Designing a nanobody against a bacterial DUF3343 protein

The target is a bacterial DUF3343 domain-containing protein, possibly just one domain of it: MVNDQDYVAIFHSIHRVLRAEQLLKQRQVAFLLIPVPRKLTSDCGLALRIAPANLAAVFAELAGAGLLPPELYQLRGGEYVALDPEALAPSAGTT

The starting nanobody, numbered sequentially like the target, is: QVQLQESGGGLVQAGGSLRLSCAASGNTSGIEAIGWYRQAPGKEREFVAAITTRGNTDYADSVKGRFTISRDNAKNTVYLQMNSLKPEDTAVYYCASFGQRYWGQGTQVTVSS

Folding the sequences together gives this model.
Amino acid sequence: MVNDQDYVAIFHSIHRVLRAEQLLKQRQVAFLLIPVPRKLTSDCGLALRIAPANLAAVFAELAGAGLLPPELYQLRGGEYVALDPEALAPSAGTT
Amino acid sequence: QVQLQESGGGLVQAGGSLRLSCAASGNTSGIEAIGWYRQAPGKEREFVAAITTRGNTDYADSVKGRFTISRDNAKNTVYLQMNSLKPEDTAVYYCASFGQRYWGQGTQVTVSS
């Protein structure tokens, strides 16, 4: 289940999303591993659900590990809005 | 609380086949995927294959075309069919769950030349 304003990060490979899950759990950053929502599609069928409060921490860890998701969406009023994951990466404006 | 139990390991000649099983017991409702990993002596644990609850699969390049991952939902069991085995496939094979993280104890696969 994805709550309004939550983010959904989509990977193209099961191996990569499982590596992302492992890293985030090791770093104690909050997220959930979920099936890709039915309104979205993905080659691997899994995605990360990320609450707004955790987005920056998640992306800092993923970018630092070379695991930046290729696709990112936010649920806004029942619609998934595509966002640019590279705009959220620390290398785009922070260290 | 979930328990994962691997079985099916053993000694086999190069070119042979083995089928590994990973049986899940307990409350599996939070598990989204099961994966196989392996660790050879002196090496880091590496990804082998994974399958999601919806049936999507992924494989490491080194095993594509030789290994097949599958699941039997009625038995809560994931299988790894390993064909055309090579000595470099020798390792302890572990299954792991994701969504809720659990690891099996491992099963030894030894491929003799």
């Amino acid at each position: 289940m994805v709550n309004d304003q939550d983010y959904v990060a989509i990977f193209h490979s099961i191996h990569r999303v499982l590596r992302a899950e492992q890293l985030l759990k090791q770093r104690q950053v909050a997220f959930l591993l979920i099936p890709v929502p039915r309104k979205l599609t993905s080659d691997c069928g899994l995605a990360l659900r990320i609450a707004p409060a955790n987005l920056a921490a998640v992306f800092a860890e993923l970018a630092g590990a070379g695991l930046l998701p290729p696709e990112l969406y936010q649920l806004r009023g029942g619609e998934y809005v595509a966002l640019d994951p590279e705009a959220l990466a620390p290398s785009a404006g922070t260290t | 609380q979930v328990q994962l139990q691997e079985s099916g390991g053993g000694l086999v000649q190069a070119g042979g086949s083995l089928r590994l099983s990973c049986a899940a017991s307990g409350n599996t409702s939070g598990i989204e995927a099961i994966g196989w990993y392996r660790q050879a002596p002196g090496k880091e644990r590496e990804f082998v294959a994974a399958i999601t609850t919806r049936g999507n699969t992924d494989y490491a390049d080194s095993v594509k075309g030789r290994f097949t991952i599958s699941r039997d939902n009625a038995k809560n069991t994931v299988y790894l069919q390993m064909n055309s085995l090579k000595p470099e496939d020798t390792a302890v094979y572990y299954c792991a769950s994701f969504g809720q993280r659990y690891w099996g104890q491992g099963t030894q696969v030894t491929v003799s030349s």

Every structure and effect on binding described here comes from computational prediction, not from a laboratory test.

Problem: Does E32L+A50L+F98W+G99P strengthen or weaken the complex with the target?

Solution: It greatly weakens the predicted complex. In the starting binder, Glu32 rests on target Leu33 and Pro35, Ala50 grazes Ile14 and Leu18, Phe98 lies against Leu18 and Glu21, and the Gly99 backbone hydrogen bonds to Glu21. The variant cannot be placed reliably on the target, and no single mutation can be blamed. The starting design stays.

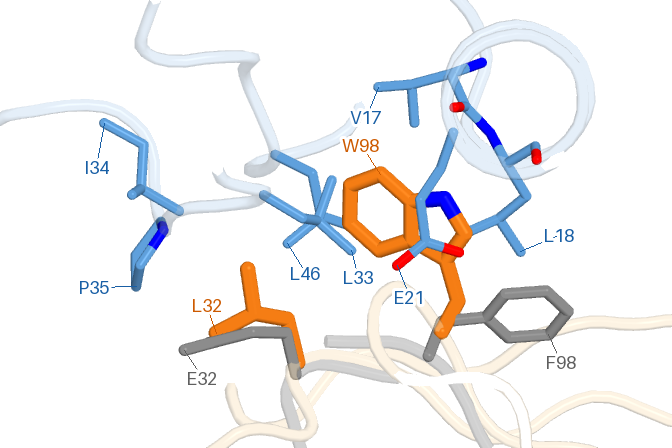
F98W and E32L overlaid on the earlier pose, with old side chains gray, new ones orange, and target residues including Leu18, Glu21, Leu33 and Pro35 blue. In every panel, a dashed line is a polar contact in that particular model; a bond that most other predictions lack is treated as absent in the text.

Problem: Is the A50S variant predicted to bind more strongly?

Solution: No, it is predicted to bind far more weakly, with no dependable pose, and is dropped. Binder Ala50 in CDR2 only brushes target Ile14 and Leu18. A hydroxyl beside these greasy helix residues may lose its water without finding a hydrogen bond partner.

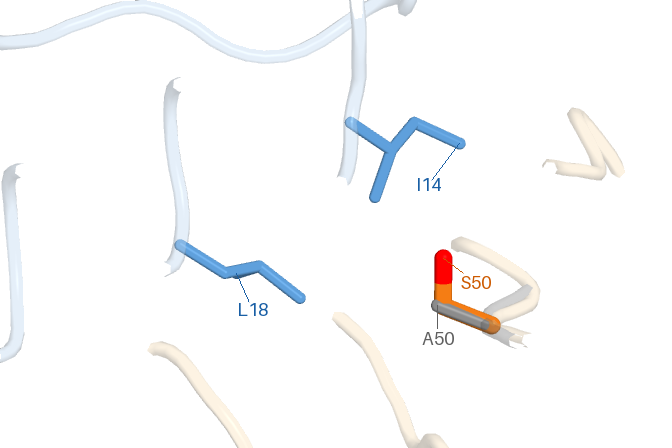
A50S overlaid on the earlier pose, beside target Ile14 and Leu18.

Problem: Is F98H favourable or unfavourable for binding?

Solution: Neither; it looks neutral in the model, so Phe98 stays. In CDR3, histidine trades the phenyl ring's packing on target Leu18 and Glu21 for a hydrogen bond to Glu21 and contact with Leu33. Meanwhile binder Arg101 loses its salt bridge to that same glutamate, so gain and loss may cancel.

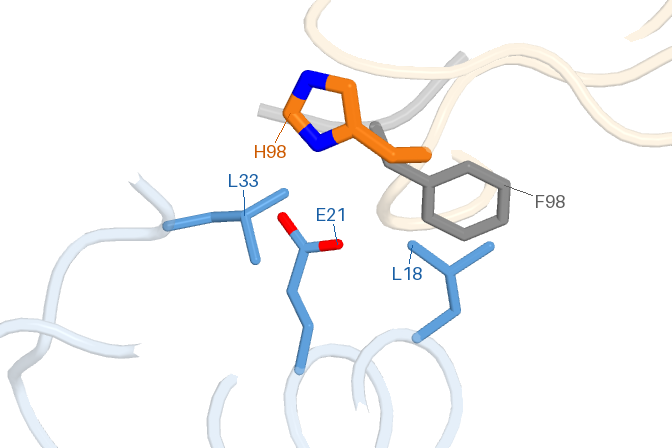
F98H with target Leu18, Glu21 and Leu33.

Problem: Could G99D boost the binder's affinity?

Solution: No, it sharply reduces predicted binding and is discarded. The backbone of binder Gly99 hydrogen bonds to target Glu21, so aspartate would put one negative charge near another. Repulsion is plausible, though the variant has no reliable pose to confirm it.

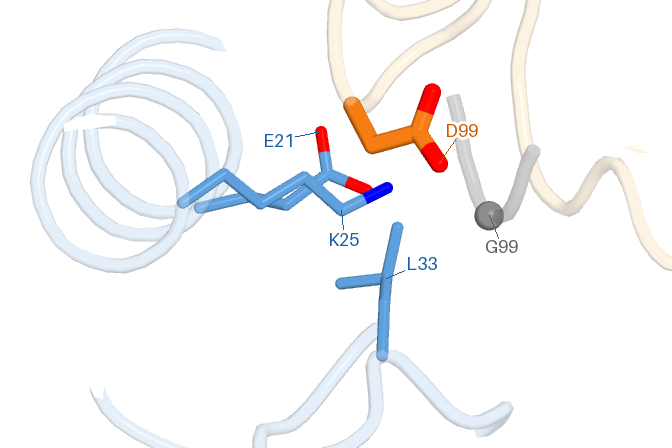
G99D overlaid on the earlier pose, near target Glu21, Lys25 and Leu33.

Problem: Is R101G bad news for binding?

Solution: No, it is good news for predicted binding, and gives the best design so far. Arg101 in CDR3 forms a salt bridge with target Glu21 and leans on Gln22, whereas glycine merely grazes Lys25. Binder Phe98 now reaches target Gln22. Removing the long side chain may let the loop settle against the helix, outweighing the lost salt bridge.

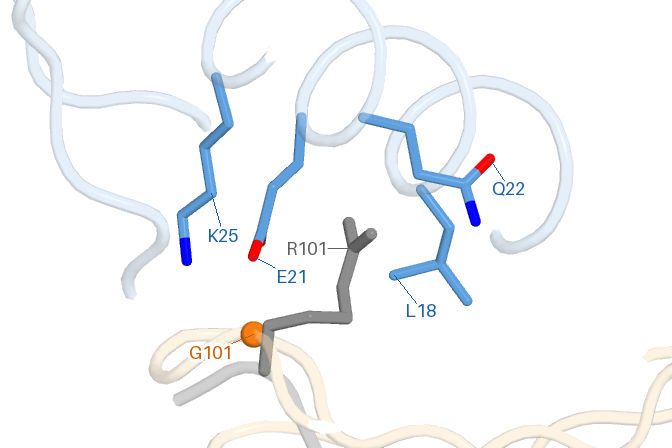
R101G with target Leu18, Glu21, Gln22 and Lys25.

Problem: Would the binder bind better or worse after T52S?

Solution: Much worse, the model suggests, and no convincing pose emerges. Thr52 in CDR2 sits against target Ile14 and Leu46. Serine keeps the hydroxyl but lacks the methyl group, which probably fills space between those hydrophobic side chains. Thr52 stays.

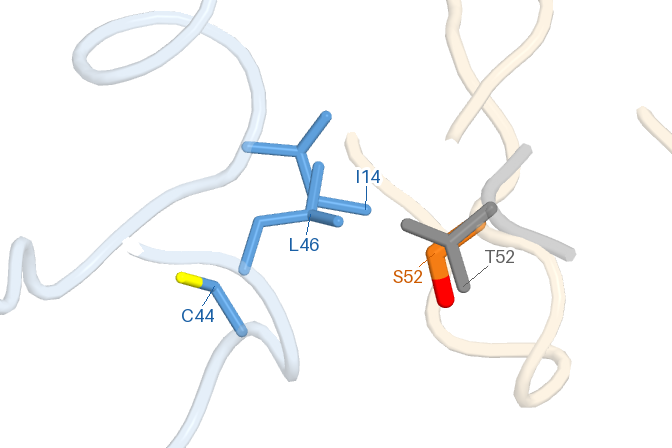
T52S with target Ile14, Cys44 and Leu46.

Problem: With Gly101 in the binder, does F98H strengthen or weaken the complex?

Solution: It strengthens the predicted complex and is carried forward. Histidine keeps phenylalanine's packing on target Leu18, Glu21 and Gln22 and adds a hydrogen bond to Glu21. Binder Tyr37 also gains one to target Gln22. This mutation looked neutral earlier, perhaps because it then cost the Arg101 salt bridge, which is no longer there to lose.

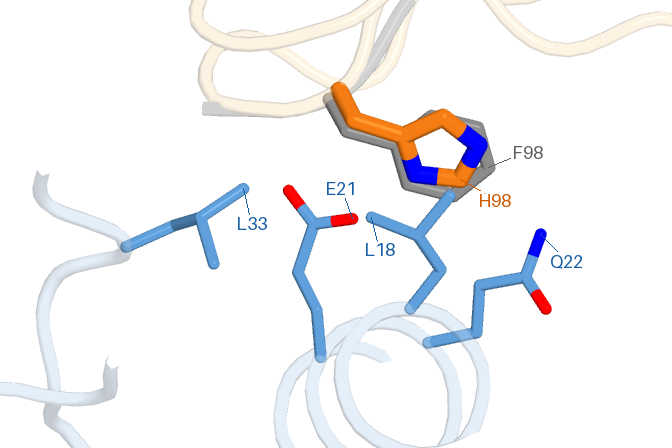
F98H with target Leu18, Glu21, Gln22 and Leu33.

Problem: Is the E32L+T57I+G99P+Q100L variant predicted to bind more strongly?

Solution: Yes, predicted binding improves, making this the best design so far. In CDR1, Leu32 keeps glutamate's contacts with target Leu33 and Pro35 and adds Ile34 and Leu46, a nonpolar patch that should suit leucine. Binder position 57 only skims target Ile14, before and after.

In CDR3, Pro99 has no backbone NH to continue glycine's bond to target Glu21, and rests on Leu33. Binder Leu100, replacing a glutamine that hardly engaged, makes backbone hydrogen bonds to target Glu21 and Lys25 and packs against both and Gln22. Binder His98 loses its packing on Glu21 and Gln22. The gain belongs to the group, and it shows that E32L and G99P, both in the first step, can work in different company.

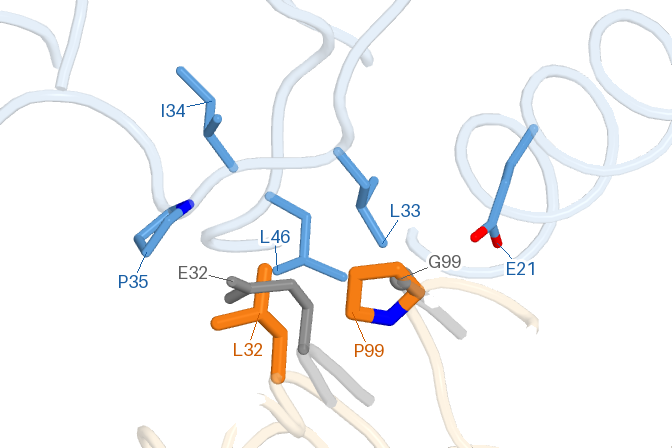
E32L and G99P with target Glu21, Leu33, Ile34, Pro35 and Leu46.

Problem: Is H98G favourable or unfavourable for binding?

Solution: Strongly unfavourable in the prediction, so His98 stays. Glycine loses the hydrogen bond to target Glu21 and scarcely reaches Leu18. Its binder neighbours shift too: Pro99 moves from target Leu33 to Leu18, and Leu100 lets go of Glu21. The histidine seems to position the loop as well as contact the helix.

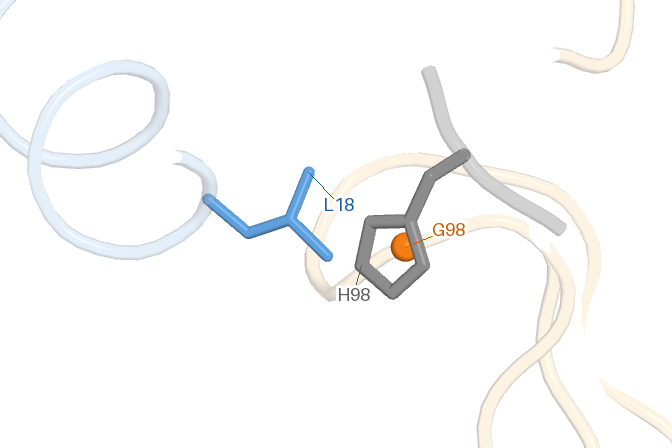
H98G beside target Leu18, with the old binder laid onto the new pose.

Problem: Could L32R boost affinity for the target?

Solution: No, it is expected to reduce binding, and Leu32 stays. Arginine holds on to target Pro35 but gives up Leu33, Ile34 and Leu46. A long, charged side chain is probably a poor match for this hydrophobic surface.

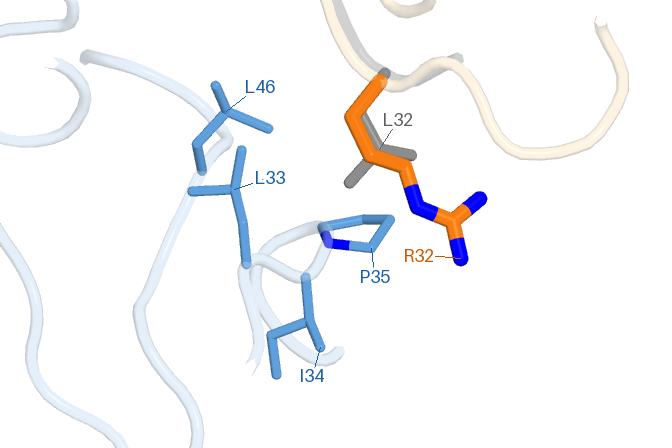
L32R with target Leu33, Ile34, Pro35 and Leu46.

Problem: Is L32Y+R54G+P99G+L100Q bad news for binding?

Solution: Yes, predicted binding falls, and the set is rejected. Binder Tyr32 touches target Leu33 and Pro35 but misses Ile34 and Leu46, while Gly54 loses arginine's hydrogen bond to the target Val36 backbone. In CDR3, the backbone bonds to target Glu21 and Lys25 pass to Gly99, leaving Gln100 almost free. Any of these changes could contribute.

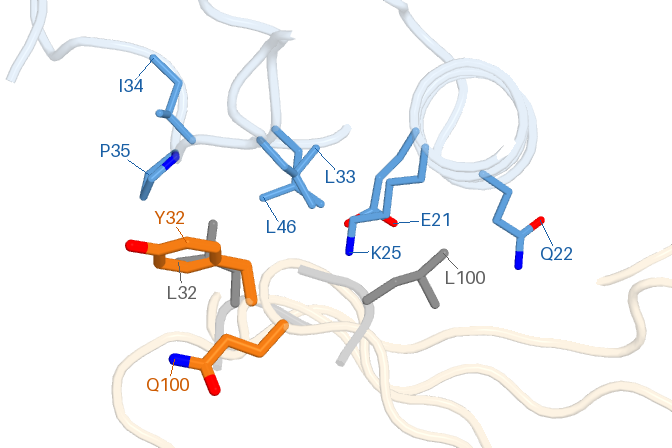
L32Y and L100Q with target residues including Glu21, Lys25, Leu33 and Pro35.

Problem: Would the binder bind better or worse after H98Y?

Solution: Worse, by prediction, so His98 stays. Tyrosine still lies on target Leu18 but makes no hydrogen bond to Glu21, and binder Leu100 loses its packing on that glutamate. The larger ring presumably holds its polar group in the wrong place to stand in for histidine.

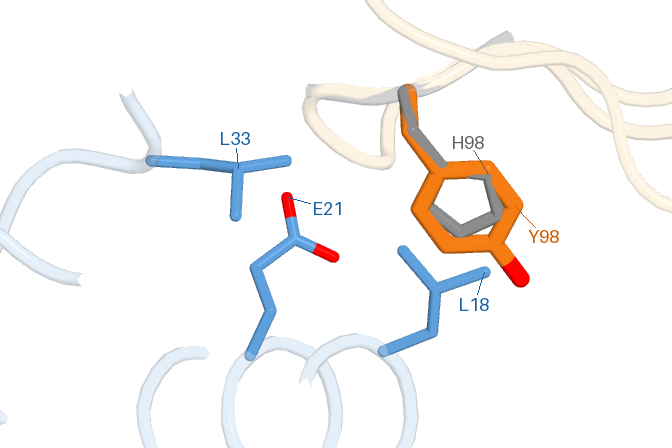
H98Y with target Leu18, Glu21 and Leu33.

Problem: Does R54S+I57T+P99K+L100V strengthen or weaken the complex?

Solution: It weakens the modelled complex severely and is not kept. Binder Ser54, Lys99 and Val100 make no lasting contact, giving up their predecessors' hold on target Val36, Leu33 and the helix around Glu21. Thr57 remains peripheral. Binder His98 gains contacts with target Glu21 and Lys25, apparently too little to compensate, and the step cannot separate the mutations' effects.

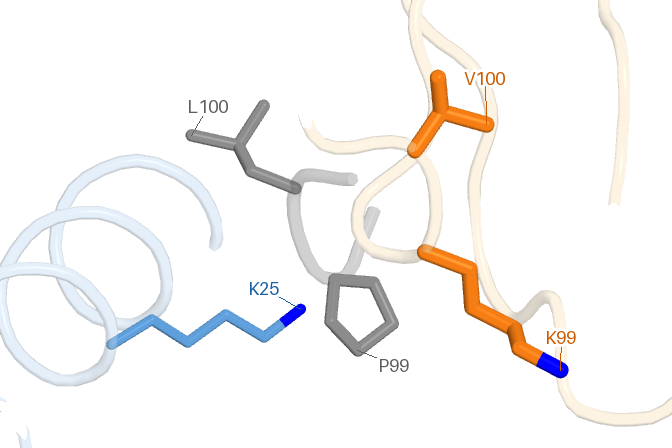
L100V and P99K near target Lys25, with the old binder laid onto the new pose.

Problem: Is the L32P variant predicted to bind more strongly?

Solution: No, its computed binding is far weaker, and Leu32 stays. Proline retains target Pro35 and Leu46 but loses Leu33 and Ile34. Being nonpolar is evidently not enough: the ring may lack leucine's reach, or may distort the CDR1 backbone.

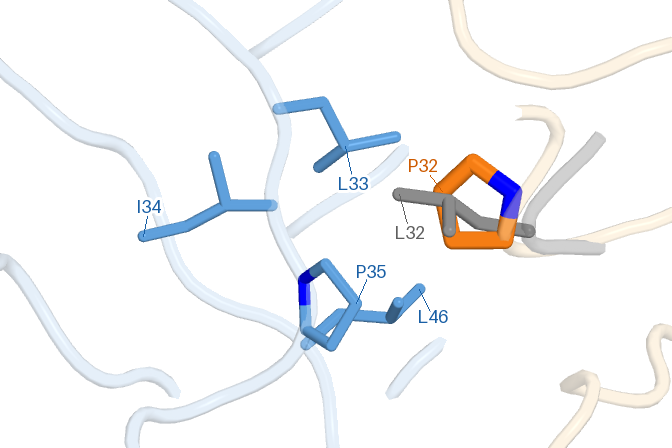
L32P with target Leu33, Ile34, Pro35 and Leu46.

Problem: Is P99N favourable or unfavourable for binding?

Solution: Very unfavourable in the model, so Pro99 stays. Asparagine leaves target Leu33 to lie against Glu21 and bond to it through the backbone. Binder Leu100 then loses its own backbone bonds to target Glu21 and Lys25. The loop appears to adopt a less useful arrangement.

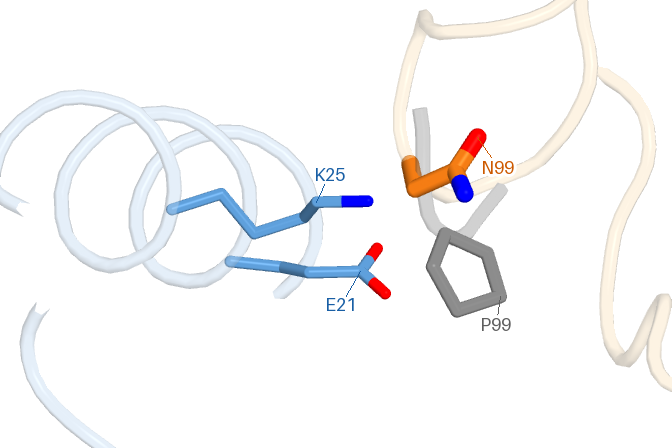
P99N near target Glu21 and Lys25, with the old binder laid onto the new pose.

Problem: Could P99G boost the binder's affinity?

Solution: No, predicted binding drops steeply, and the reversion is discarded. Glycine gives up target Leu33 and takes over the backbone bond to Glu21 from binder Leu100, which also stops packing on Glu21 and Gln22. This isolates proline as important in the best design so far, perhaps because its rigid ring shapes the loop.

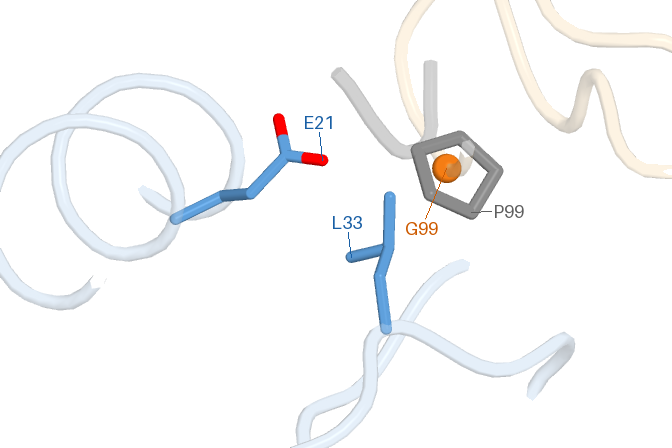
P99G with target Glu21 and Leu33.

Problem: Is L32F+R54K+N56L+L100P bad news for binding?

Solution: Yes, the prediction is much worse, and none of these mutations is kept. Binder Phe32 covers target Leu33 to Pro35 but misses Leu46. In CDR2, Lys54 loses the bond to the target Val36 backbone, and Leu56 still touches Cys44 but loses asparagine's bond to the Asp43 backbone. Binder Pro100 touches target Glu21 and Lys25 without bonding to either. The lost hydrogen bonds are a plausible shared cause.

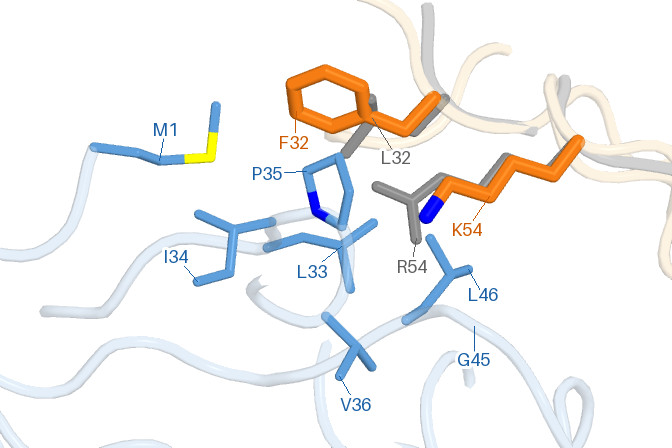
L32F and R54K with target residues including Leu33, Pro35, Val36 and Leu46.

Problem: Would the binder bind better or worse after P99V?

Solution: Far worse, according to the model, so Pro99 stays. Valine is nonpolar and close to proline in size, yet it leaves target Leu33 and only brushes Lys25. Binder Leu100 again loses its backbone bond to target Glu21. This suggests that proline's backbone geometry matters beyond its hydrophobicity.

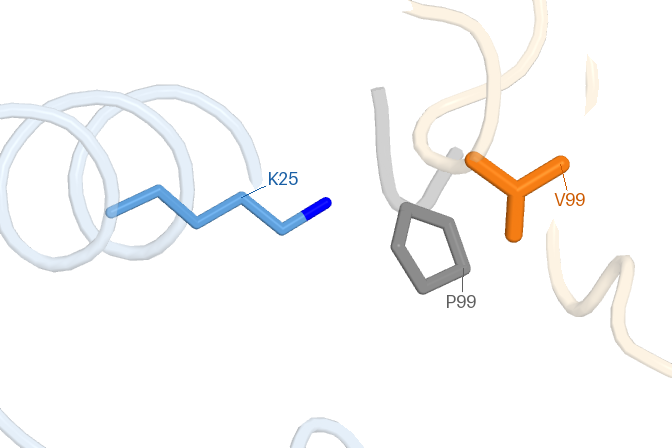
P99V near target Lys25, with the old binder laid onto the new pose.

Problem: Does L100G strengthen or weaken the complex?

Solution: It does neither, as predicted binding is about the same, and Leu100 stays. Glycine loses leucine's packing on the target helix and the bond to Lys25, but keeps the backbone bond to Glu21, while binder His98 regains contact with target Gln22. Here the backbone seems to matter more than the side chain.

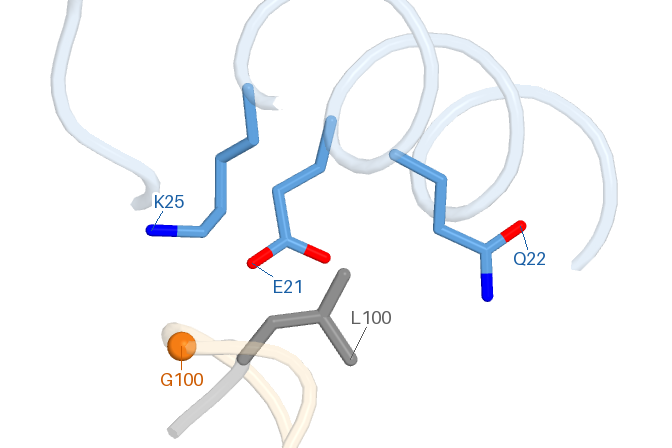
L100G with target Glu21, Gln22 and Lys25.

The best design overall carries E32L+T57I+F98H+G99P+Q100L+R101G. It has a confidently modelled interface and is predicted to bind far better than the starting nanobody. Its sequence is: QVQLQESGGGLVQAGGSLRLSCAASGNTSGILAIGWYRQAPGKEREFVAAITTRGNIDYADSVKGRFTISRDNAKNTVYLQMNSLKPEDTAVYYCASHPLGYWGQGTQVTVSS

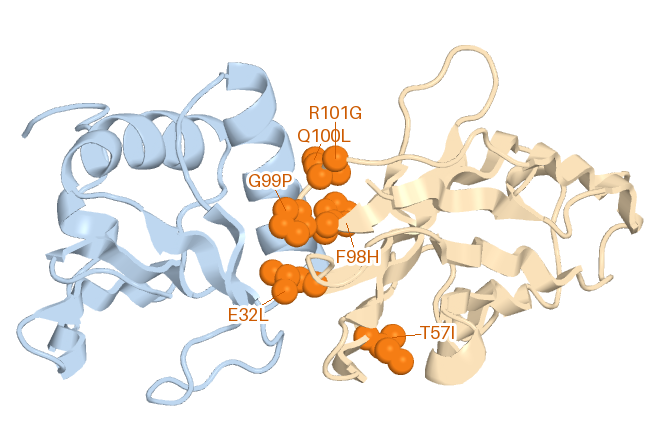
The whole final complex, with the target pale blue, the binder pale orange and side chains that differ from the start as orange spheres.

The predictions favour a binder that covers the target's hydrophobic patch at Leu33, Ile34, Pro35 and Leu46 while hydrogen bonding to Glu21 on its helix. Leucine at binder position 32 spans the patch, where arginine and proline cover less and fare worse. In CDR3, they favour His98 to rest on target Leu18 and bond to Glu21, Pro99 to meet Leu33 and probably shape the loop, and a backbone NH at position 100 that can also reach Glu21. Leucine and glycine both serve there. At binder position 101, glycine is preferred to arginine despite the lost salt bridge.

In CDR2, the predictions favour keeping Ala50 and Thr52 beside target Ile14, and avoiding serine at either. Binder Arg54 and Asn56 bond to the target backbone and seem worth keeping, though they were changed only in groups. Binder Asp58 hydrogen bonds to target Ser13 and the backbone of Ile14 and His15, and framework Phe47 rests on His15, but neither was varied. The clearest things to avoid in the finished CDR3 are removing the His98 side chain and replacing Pro99, both of which break the backbone bond from binder position 100 to target Glu21 and greatly weaken predicted binding.